# A minibinder against a DUF6876 domain-containing protein

The target is a DUF6876 domain-containing protein from Flavobacteriales, possibly a single domain of it. Its site combines helices and loops, with nonpolar side chains, exposed backbone and several acidic residues.

Target sequence: MEKTLIKKTNFMRIKRAKKRNSANTLYDMYKSVEDVYDFKAGYHISQGVFDLTNGEDCDWLLELIVQEQSRLNTEVQNWHLKRIEGENFALYCTNENGEILSEVQDISLRFYFDDLYLLVKKNLICLPIESNIYS

Starting binder: MNLKQVLEKFKEFLEKLVAEGKLSEQAKKELMAFVKEGFKENPEFQNASTVKQAQFIFVLILQFNNKYPGVISDDTLLDLLQHIVDLAKQ

Backbone model:
Amino acid sequence: MEKTLIKKTNFMRIKRAKKRNSANTLYDMYKSVEDVYDFKAGYHISQGVFDLTNGEDCDWLLELIVQEQSRLNTEVQNWHLKRIEGENFALYCTNENGEILSEVQDISLRFYFDDLYLLVKKNLICLPIESNIYS
Amino acid sequence: MNLKQVLEKFKEFLEKLVAEGKLSEQAKKELMAFVKEGFKENPEFQNASTVKQAQFIFVLILQFNNKYPGVISDDTLLDLLQHIVDLAKQ
Repeated sequence: MEKTLIKKTNFMRIKRAKKRNSANTLYDMYKSVEDVYDFKAGYHISQGVFDLTNGEDCDWLLELIVQEQSRLNTEVQNWHLKRIEGENFALYCTNENGEILSEVQDISLRFYFDDLYLLVKKNLICLPIESNIYS
Repeated sequence: MNLKQVLEKFKEFLEKLVAEGKLSEQAKKELMAFVKEGFKENPEFQNASTVKQAQFIFVLILQFNNKYPGVISDDTLLDLLQHIVDLAKQ
């Protein structure tokens, strides 16, 4: 009695809401980075990073990344902020080979996107797409 | 495009969302006012390139959503942000 109706309901639930995208879906909009901004401790941030952190009010993320630099000796770092569930996030740092250099769990964060990749190259924090400009 | 044209295209998209039932008329008015105030308070963007103006509107939409949570649904917000990305590509 319930079999066919249950299947239709499940299909409708699968289509209830659009998935949130990665913040990096802004790739095409920031393909041409013209300006960098001063941040802290001699670090600079790209236009894309400046805009995203101002839009999401998440300067604390950049502060955390800068704080970690004193214990990291790798000039090229991939930082990944990932939603685990709801407002619970984790933050990972890997080197060029994908080896985990730092990991922070249980971050309470209001952030619209499901994930964000940032690149640190020396003293610049930028979006991965923007790194092609600073070869 | 100049700022007037950029804001008109943005307004046209908001009107489309209202017609589709994805955004209330009041939310449209409040978001448009918020964006216009953003350009008034930051005059360096008034004569900027269309790309820079779109990037600024993108930031303002996110700021609006943070200040007034729940006014724009998550699905509608994604449509808005994607529209701005498309506008920046023109």

The structures and binding effects described here are a computational model's presumably sensible estimates, and none has been measured.

Binder helix 3 contacts target L26, M29 and Y30, the acidic pair E34 and D35, and D51, N54 and G55. Binder helix 4 runs from target Y112 and F113 to target D28 and M29. Each mutant is made from, and compared with, the incumbent: the best design so far, initially the starting binder.

1. V59→I + V85→I ranks far worse. Binder I59 keeps the valine's contacts with target D51 and N54, while I85 touches target L26 but no longer M29. The salt bridge from binder K52 to target D35 also disappears. The added bulk may disturb the fit, but neither substitution can be singled out.

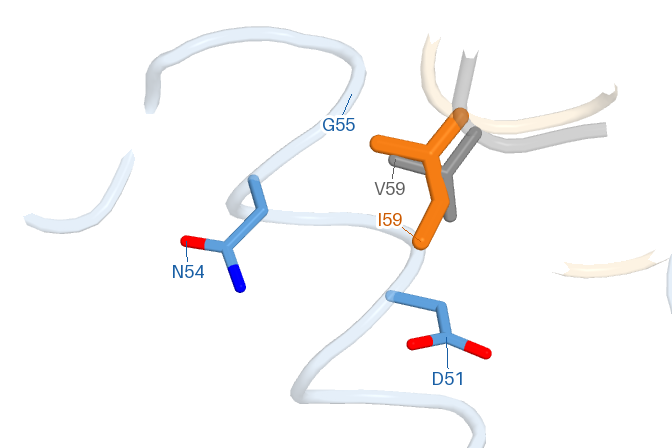
V59→I beside target D51, N54 and G55, with the old side chain gray, the new one orange and target residues blue. Here and below, any dashes link polar atoms that lie close in one sampled model; a bond that most other predictions lack is treated as absent in the text.

2. D75→Q + L81→M is disfavored by the calculation. Binder D75 rests against target K18, whereas Q75 finds no lasting partner. M81 retains target Y112 and F113 and adds L26. The cost could lie in the lost charge or in methionine's greater flexibility.

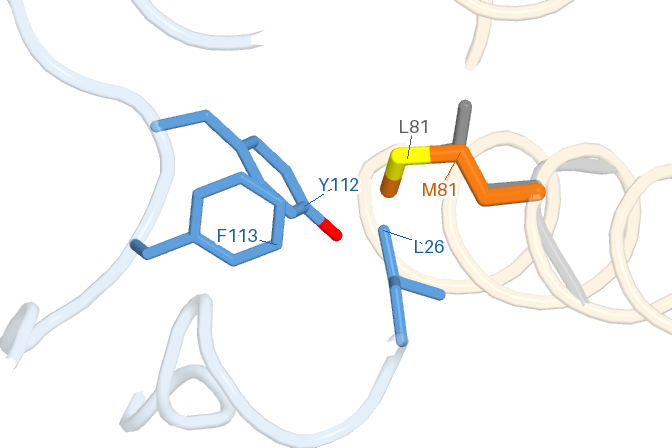
L81→M among target L26, Y112 and F113, with the old binder superposed on the new pose.

3. L62→T is predicted to diminish binding. Threonine stays against target G55 and adds a hydrogen bond to its backbone. Elsewhere, binder Q82 gains target L26 and binder V85 loses target M29. The new bond apparently fails to make up for leucine's larger nonpolar surface.

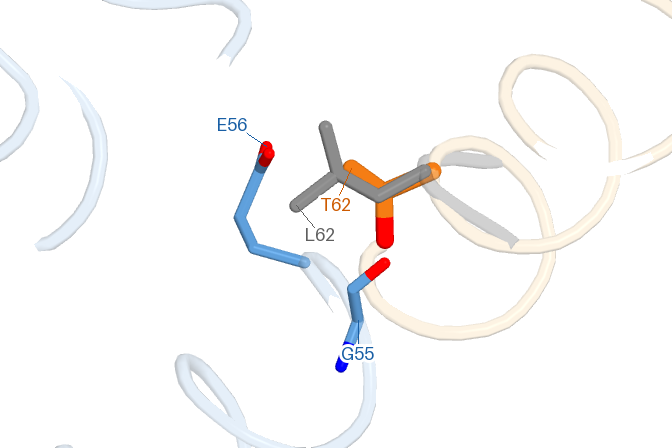
L62→T beside target G55 and E56.

4. L62→I ranks worse. Isoleucine touches target E56 and F113 as well as G55, and binder Q63 also settles against target G55. These gains do not explain the result, although both replacements at position 62 are β-branched, a shape that helices generally accommodate less well than leucine's.

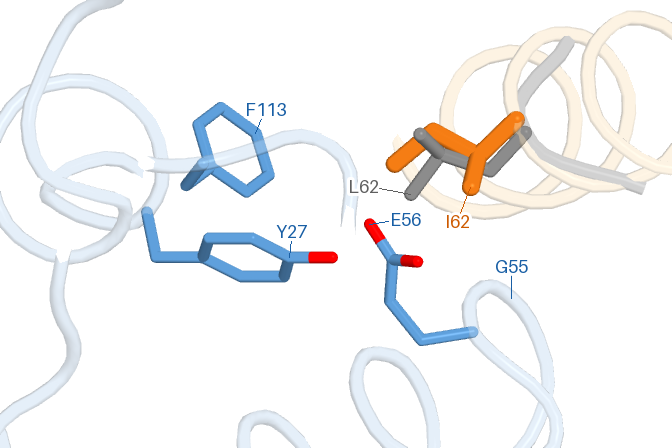
L62→I with target Y27, G55, E56 and F113.

5. N66→R is predicted to bind more tightly. Asparagine hydrogen-bonds to the backbone of target G55; the longer arginine instead bonds to the backbones of target E56 and R110 and lies against E56 and D57. Its reach and positive charge plausibly suit this acidic patch, despite the nearby like charge of target R110 and the loss of binder K52's bridge to target D35. This mutant becomes the incumbent.

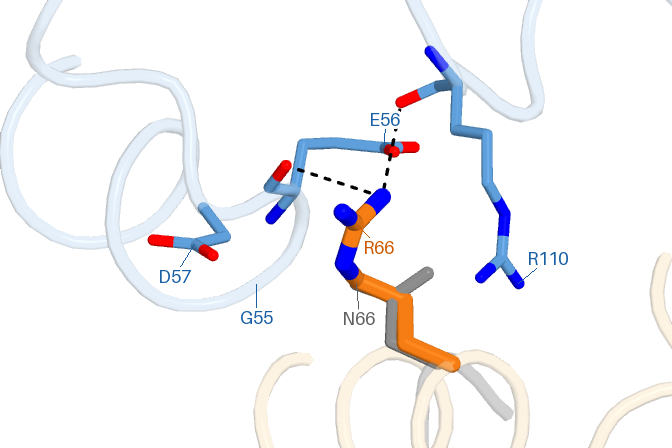
N66→R with target G55, E56, D57 and R110.

6. Q55→R leaves the ranking about unchanged. Like glutamine, arginine hydrogen-bonds to the backbone of target M29 and lies on M29 and Y30. An added salt bridge to target E34 brings no evident benefit, perhaps because pairing charges costs them some hydration. The incumbent keeps Q55.

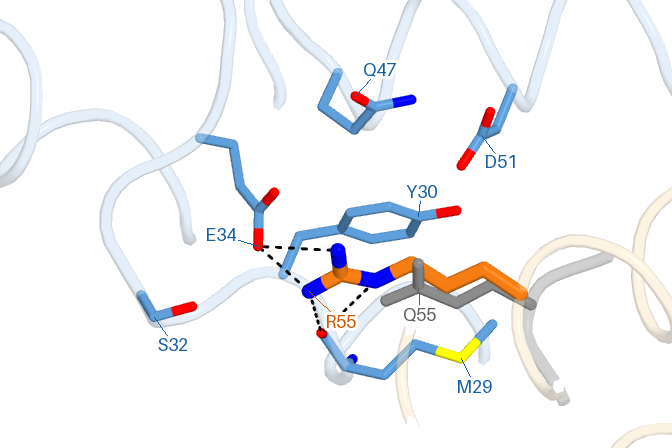
Q55→R near target M29, Y30 and E34.

7. L78→V + V85→L is strongly disfavored. Binder position 78 keeps its backbone hydrogen bond to target Y112 but exchanges target L26 for R20. L85 extends beyond target L26 to D28 and M29, while binder D74 stops packing against target Y112. Helix 4 may be seated less well, through either substitution or both.

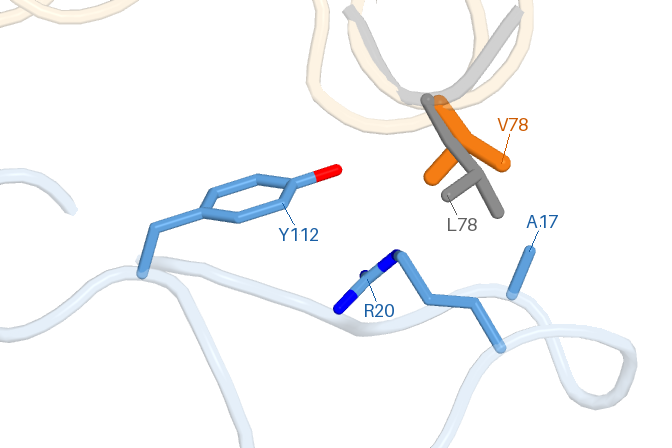
L78→V near target A17, R20 and Y112, with the old binder superposed on the new pose.

8. D74→E + A88→S ranks about level with the incumbent and is not retained. E74 preserves the backbone hydrogen bond to target Y112 but loses the packing, and S88 touches target M29 as alanine does. The pose shifts, taking binder L78 and V85 off target L26 and restoring binder K52's bridge to target D35, changes that may offset each other.

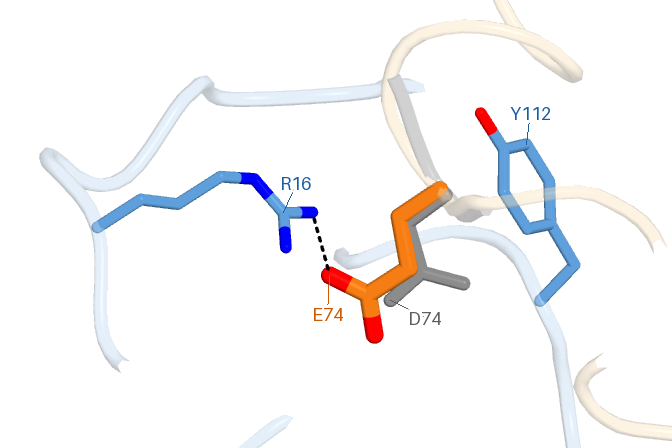
D74→E near target R16 and Y112, with the old binder superposed on the new pose.

9. L81→H is predicted to bind far more weakly. Leucine nestles among target L26, Y112 and F113, whereas histidine keeps only L26. A flat, polar ring appears to be a poor partner for this hydrophobic cluster.

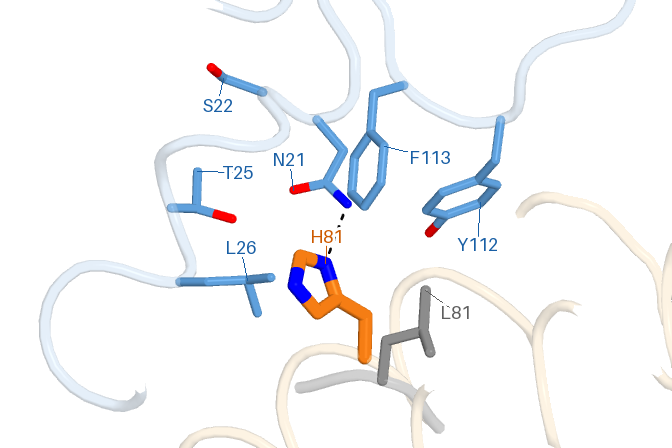
L81→H with target T25, L26, Y112 and F113.

10. L78→G makes little difference to predicted binding, and leucine stays. Removing the side chain ends its contact with target L26, but the hydrogen bond to target Y112 survives because it comes from the binder's backbone. The leucine side chain seems to contribute little on balance.

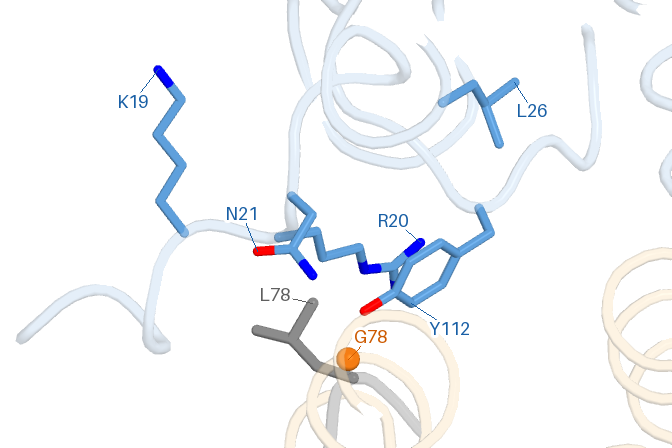
L78→G near target N21, L26 and Y112.

11. R66→K + V85→K is neither favored nor disfavored, so the incumbent stands. K66 still lies on target E56 and D57 and bonds to the R110 backbone, replacing the bond to the E56 backbone with a salt bridge. K85 keeps target L26 and pairs with target D28. Lysine seems acceptable at both acidic spots, at least in combination.

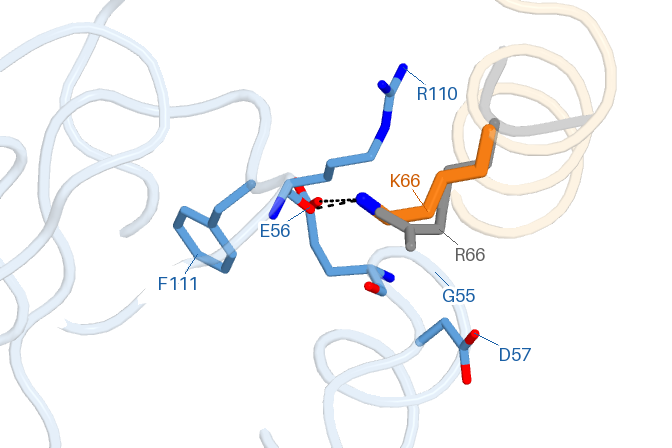
R66→K with target E56, D57 and R110.

12. R66→V + L78→F ranks worse. V66 touches target E56 but gives up target D57 and arginine's hydrogen bonds. F78 retains the backbone bond to target Y112 and loses target L26. The short, uncharged valine is a plausible cause, though its effect is not isolated.

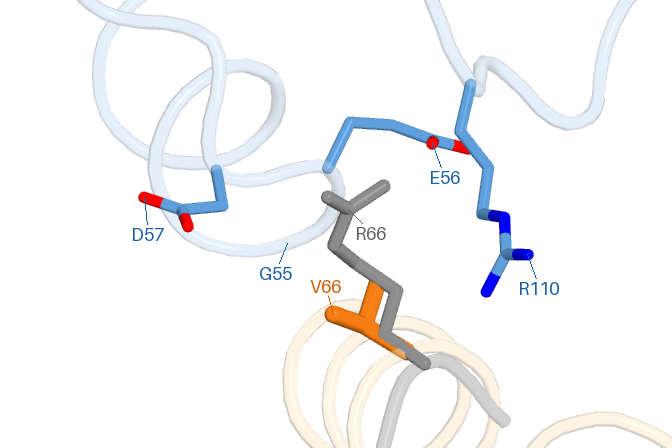
R66→V with target G55, E56, D57 and R110.

13. V85→L alone is predicted to diminish binding. Leucine adds target D28 and M29 to valine's contact with L26, but binder Q55 loses its hydrogen bond to the target M29 backbone. A local gain may therefore disturb a neighboring interaction. The larger drop in mutant 7 suggests that L78→V adds a penalty there.

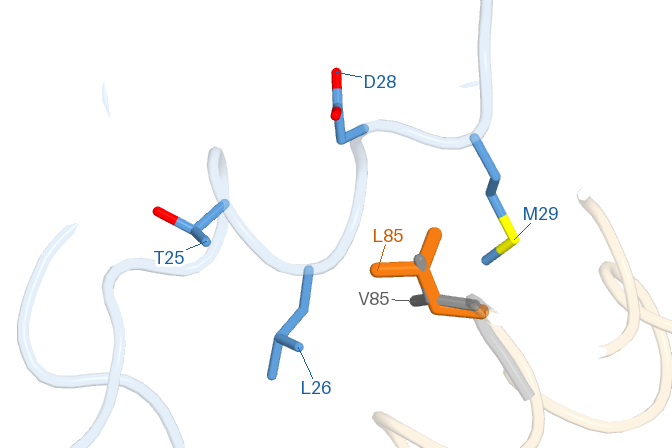
V85→L against target T25, L26, D28 and M29.

14. R66→E ranks far worse. Glutamate forms a salt bridge with target R110, but it loses arginine's packing on target E56 and D57 and puts a negative charge beside E56. The acidic residues appear to set this patch's charge preference.

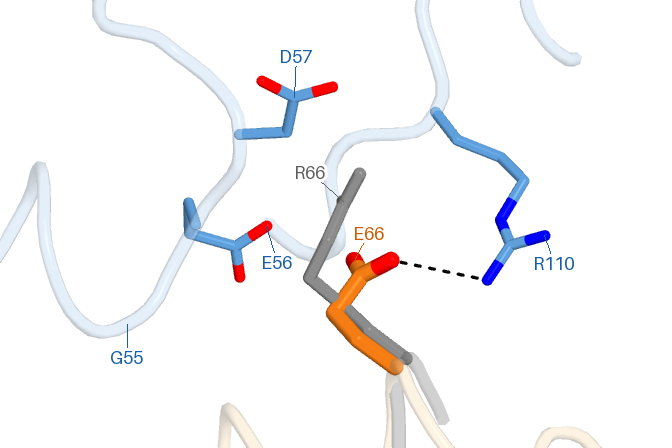
R66→E with target G55, E56, D57 and R110.

15. Q55→Y + A88→I is disfavored by the calculation. Tyrosine preserves glutamine's interactions with target M29 and Y30 and reaches target V33 and Q47, while I88 remains on target M29. Nothing in these contacts accounts for the decline or assigns it to either substitution.

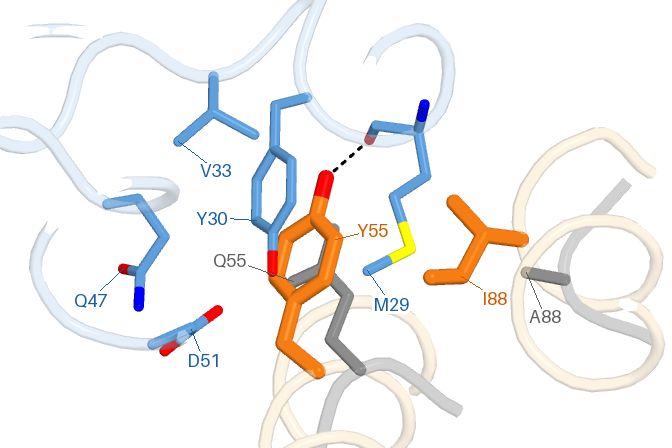
Q55→Y + A88→I with target M29, Y30, V33 and Q47.

16. V51→K + L78→H is predicted to boost binding greatly. Binder V51 only grazes target M29, whereas K51 forms a salt bridge with target E34. Binder K52 also regains target D35, so adjacent lysines now meet adjacent acids. H78 keeps the backbone bond to target Y112 and releases target L26. Packing changes elsewhere too, with binder F58 gaining target T25 and binder L62 gaining target F113. The charge pairing is an attractive explanation, but neither substitution is tested alone. Both pass into the new incumbent.

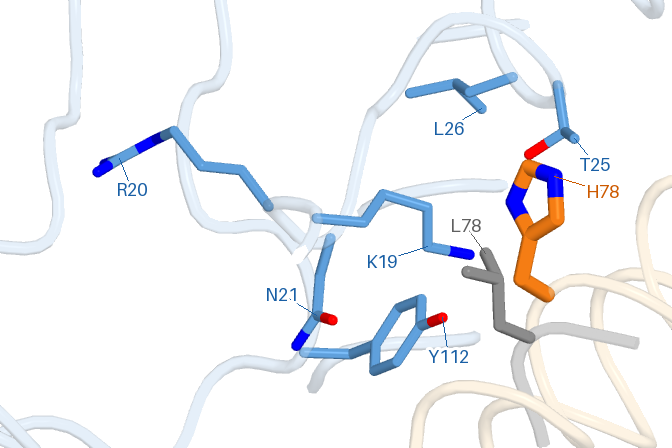
L78→H near target N21, T25, L26 and Y112.

17. L77→V ranks about the same and is not adopted. Valine still reaches target Y112, and binder L62 now touches that residue too. A smaller nonpolar side chain seems sufficient at position 77.

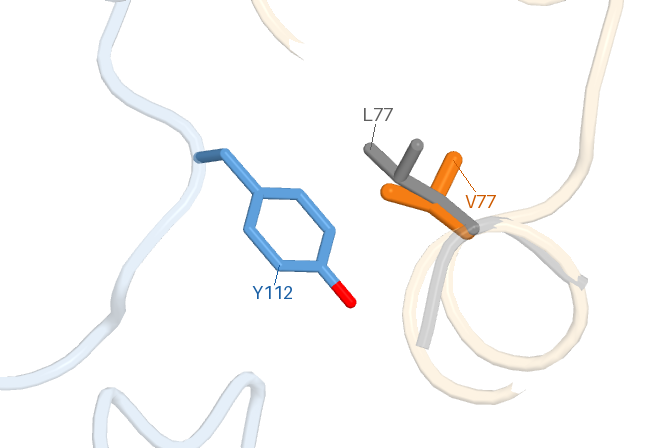
L77→V beside target Y112.

18. Q82→H + V85→Y is predicted to bind much more weakly. Both positions exchange target T25 for L26, and new hydrogen bonds join H82 to target N21 and Y85 to target D28. However, binder K51 loses its bridge to target E34, and binder F58 leaves target T25. The rings may gain local contacts at the expense of helix 3, although their separate effects are unknown.

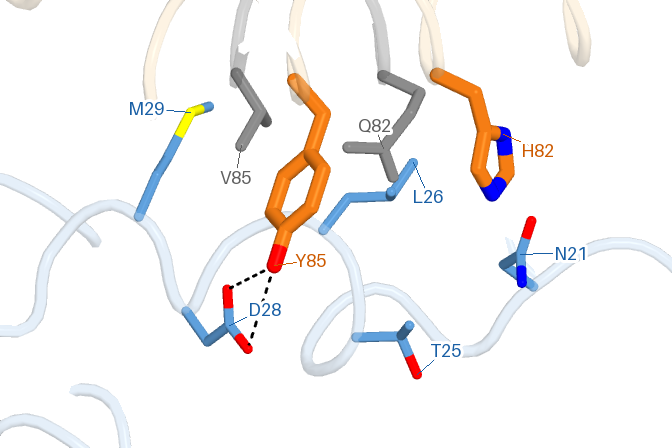
Q82→H + V85→Y with target N21, T25, L26, D28 and M29.

19. R66→Q ranks worse. Glutamine keeps the hydrogen bonds to the backbones of target E56 and R110, but it loses target D57 and offers E56 a neutral hydrogen bond in place of the incumbent's salt bridge. This suggests that positive charge matters in addition to hydrogen bonding.

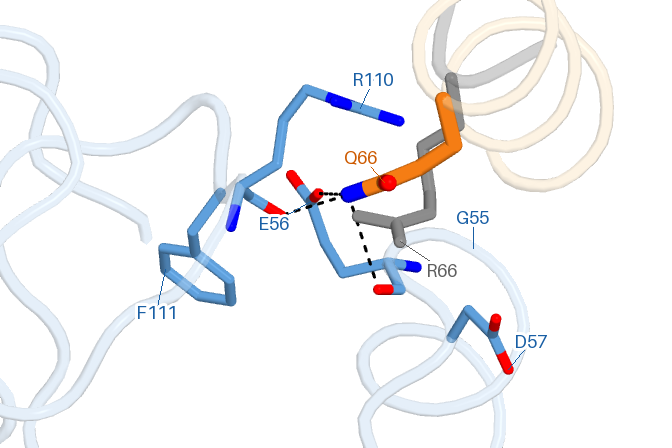
R66→Q with target E56, D57 and R110.

The best design overall is mutant 16, which carries V51→K + N66→R + L78→H. It ranks far better than the starting binder, and its interface is predicted with confidence.

Final binder: MNLKQVLEKFKEFLEKLVAEGKLSEQAKKELMAFVKEGFKENPEFQNASTKKQAQFIFVLILQFNRKYPGVISDDTLHDLLQHIVDLAKQ

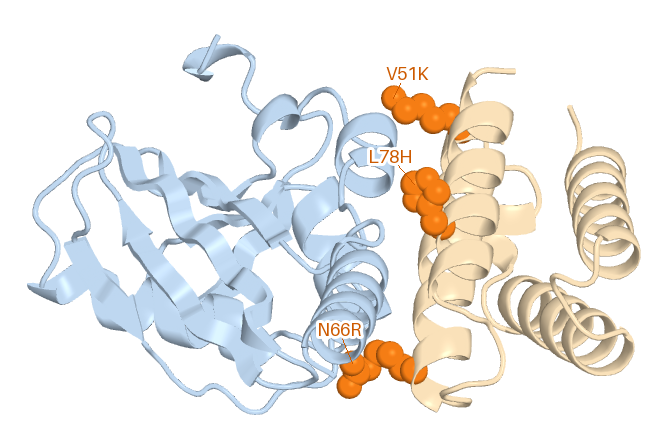
The final complex, with the target pale blue, the binder pale orange and the substituted side chains K51, R66 and H78 as orange spheres.

The predictions favor a binder that brings positive charge to the target's acidic patches. The clearest case is a long cationic side chain at binder position 66, facing target E56 and D57: arginine is favored, lysine appears tolerable, glutamine ranks worse and glutamate far worse. Lysines at 51 and 52 complement target E34 and D35, although the evidence for K51 is shared with H78. Position 78 bonds to target Y112 through its backbone and can do without leucine.

For the rest of the interface, the predictions favor leucine at binder position 81, against target Y112 and F113, and leucine at 62, against target G55 and F113. Binder Q55, F58, V85 and A88 surround target M29. The changes to avoid are histidine at 81, threonine or isoleucine at 62, and leucine at 85. Isoleucine or tyrosine at 85, and added bulk at 55 and 88 together, are also suspect, though only on the evidence of double mutants. On this surface, a side chain that touches more of the target often brings no gain in predicted binding.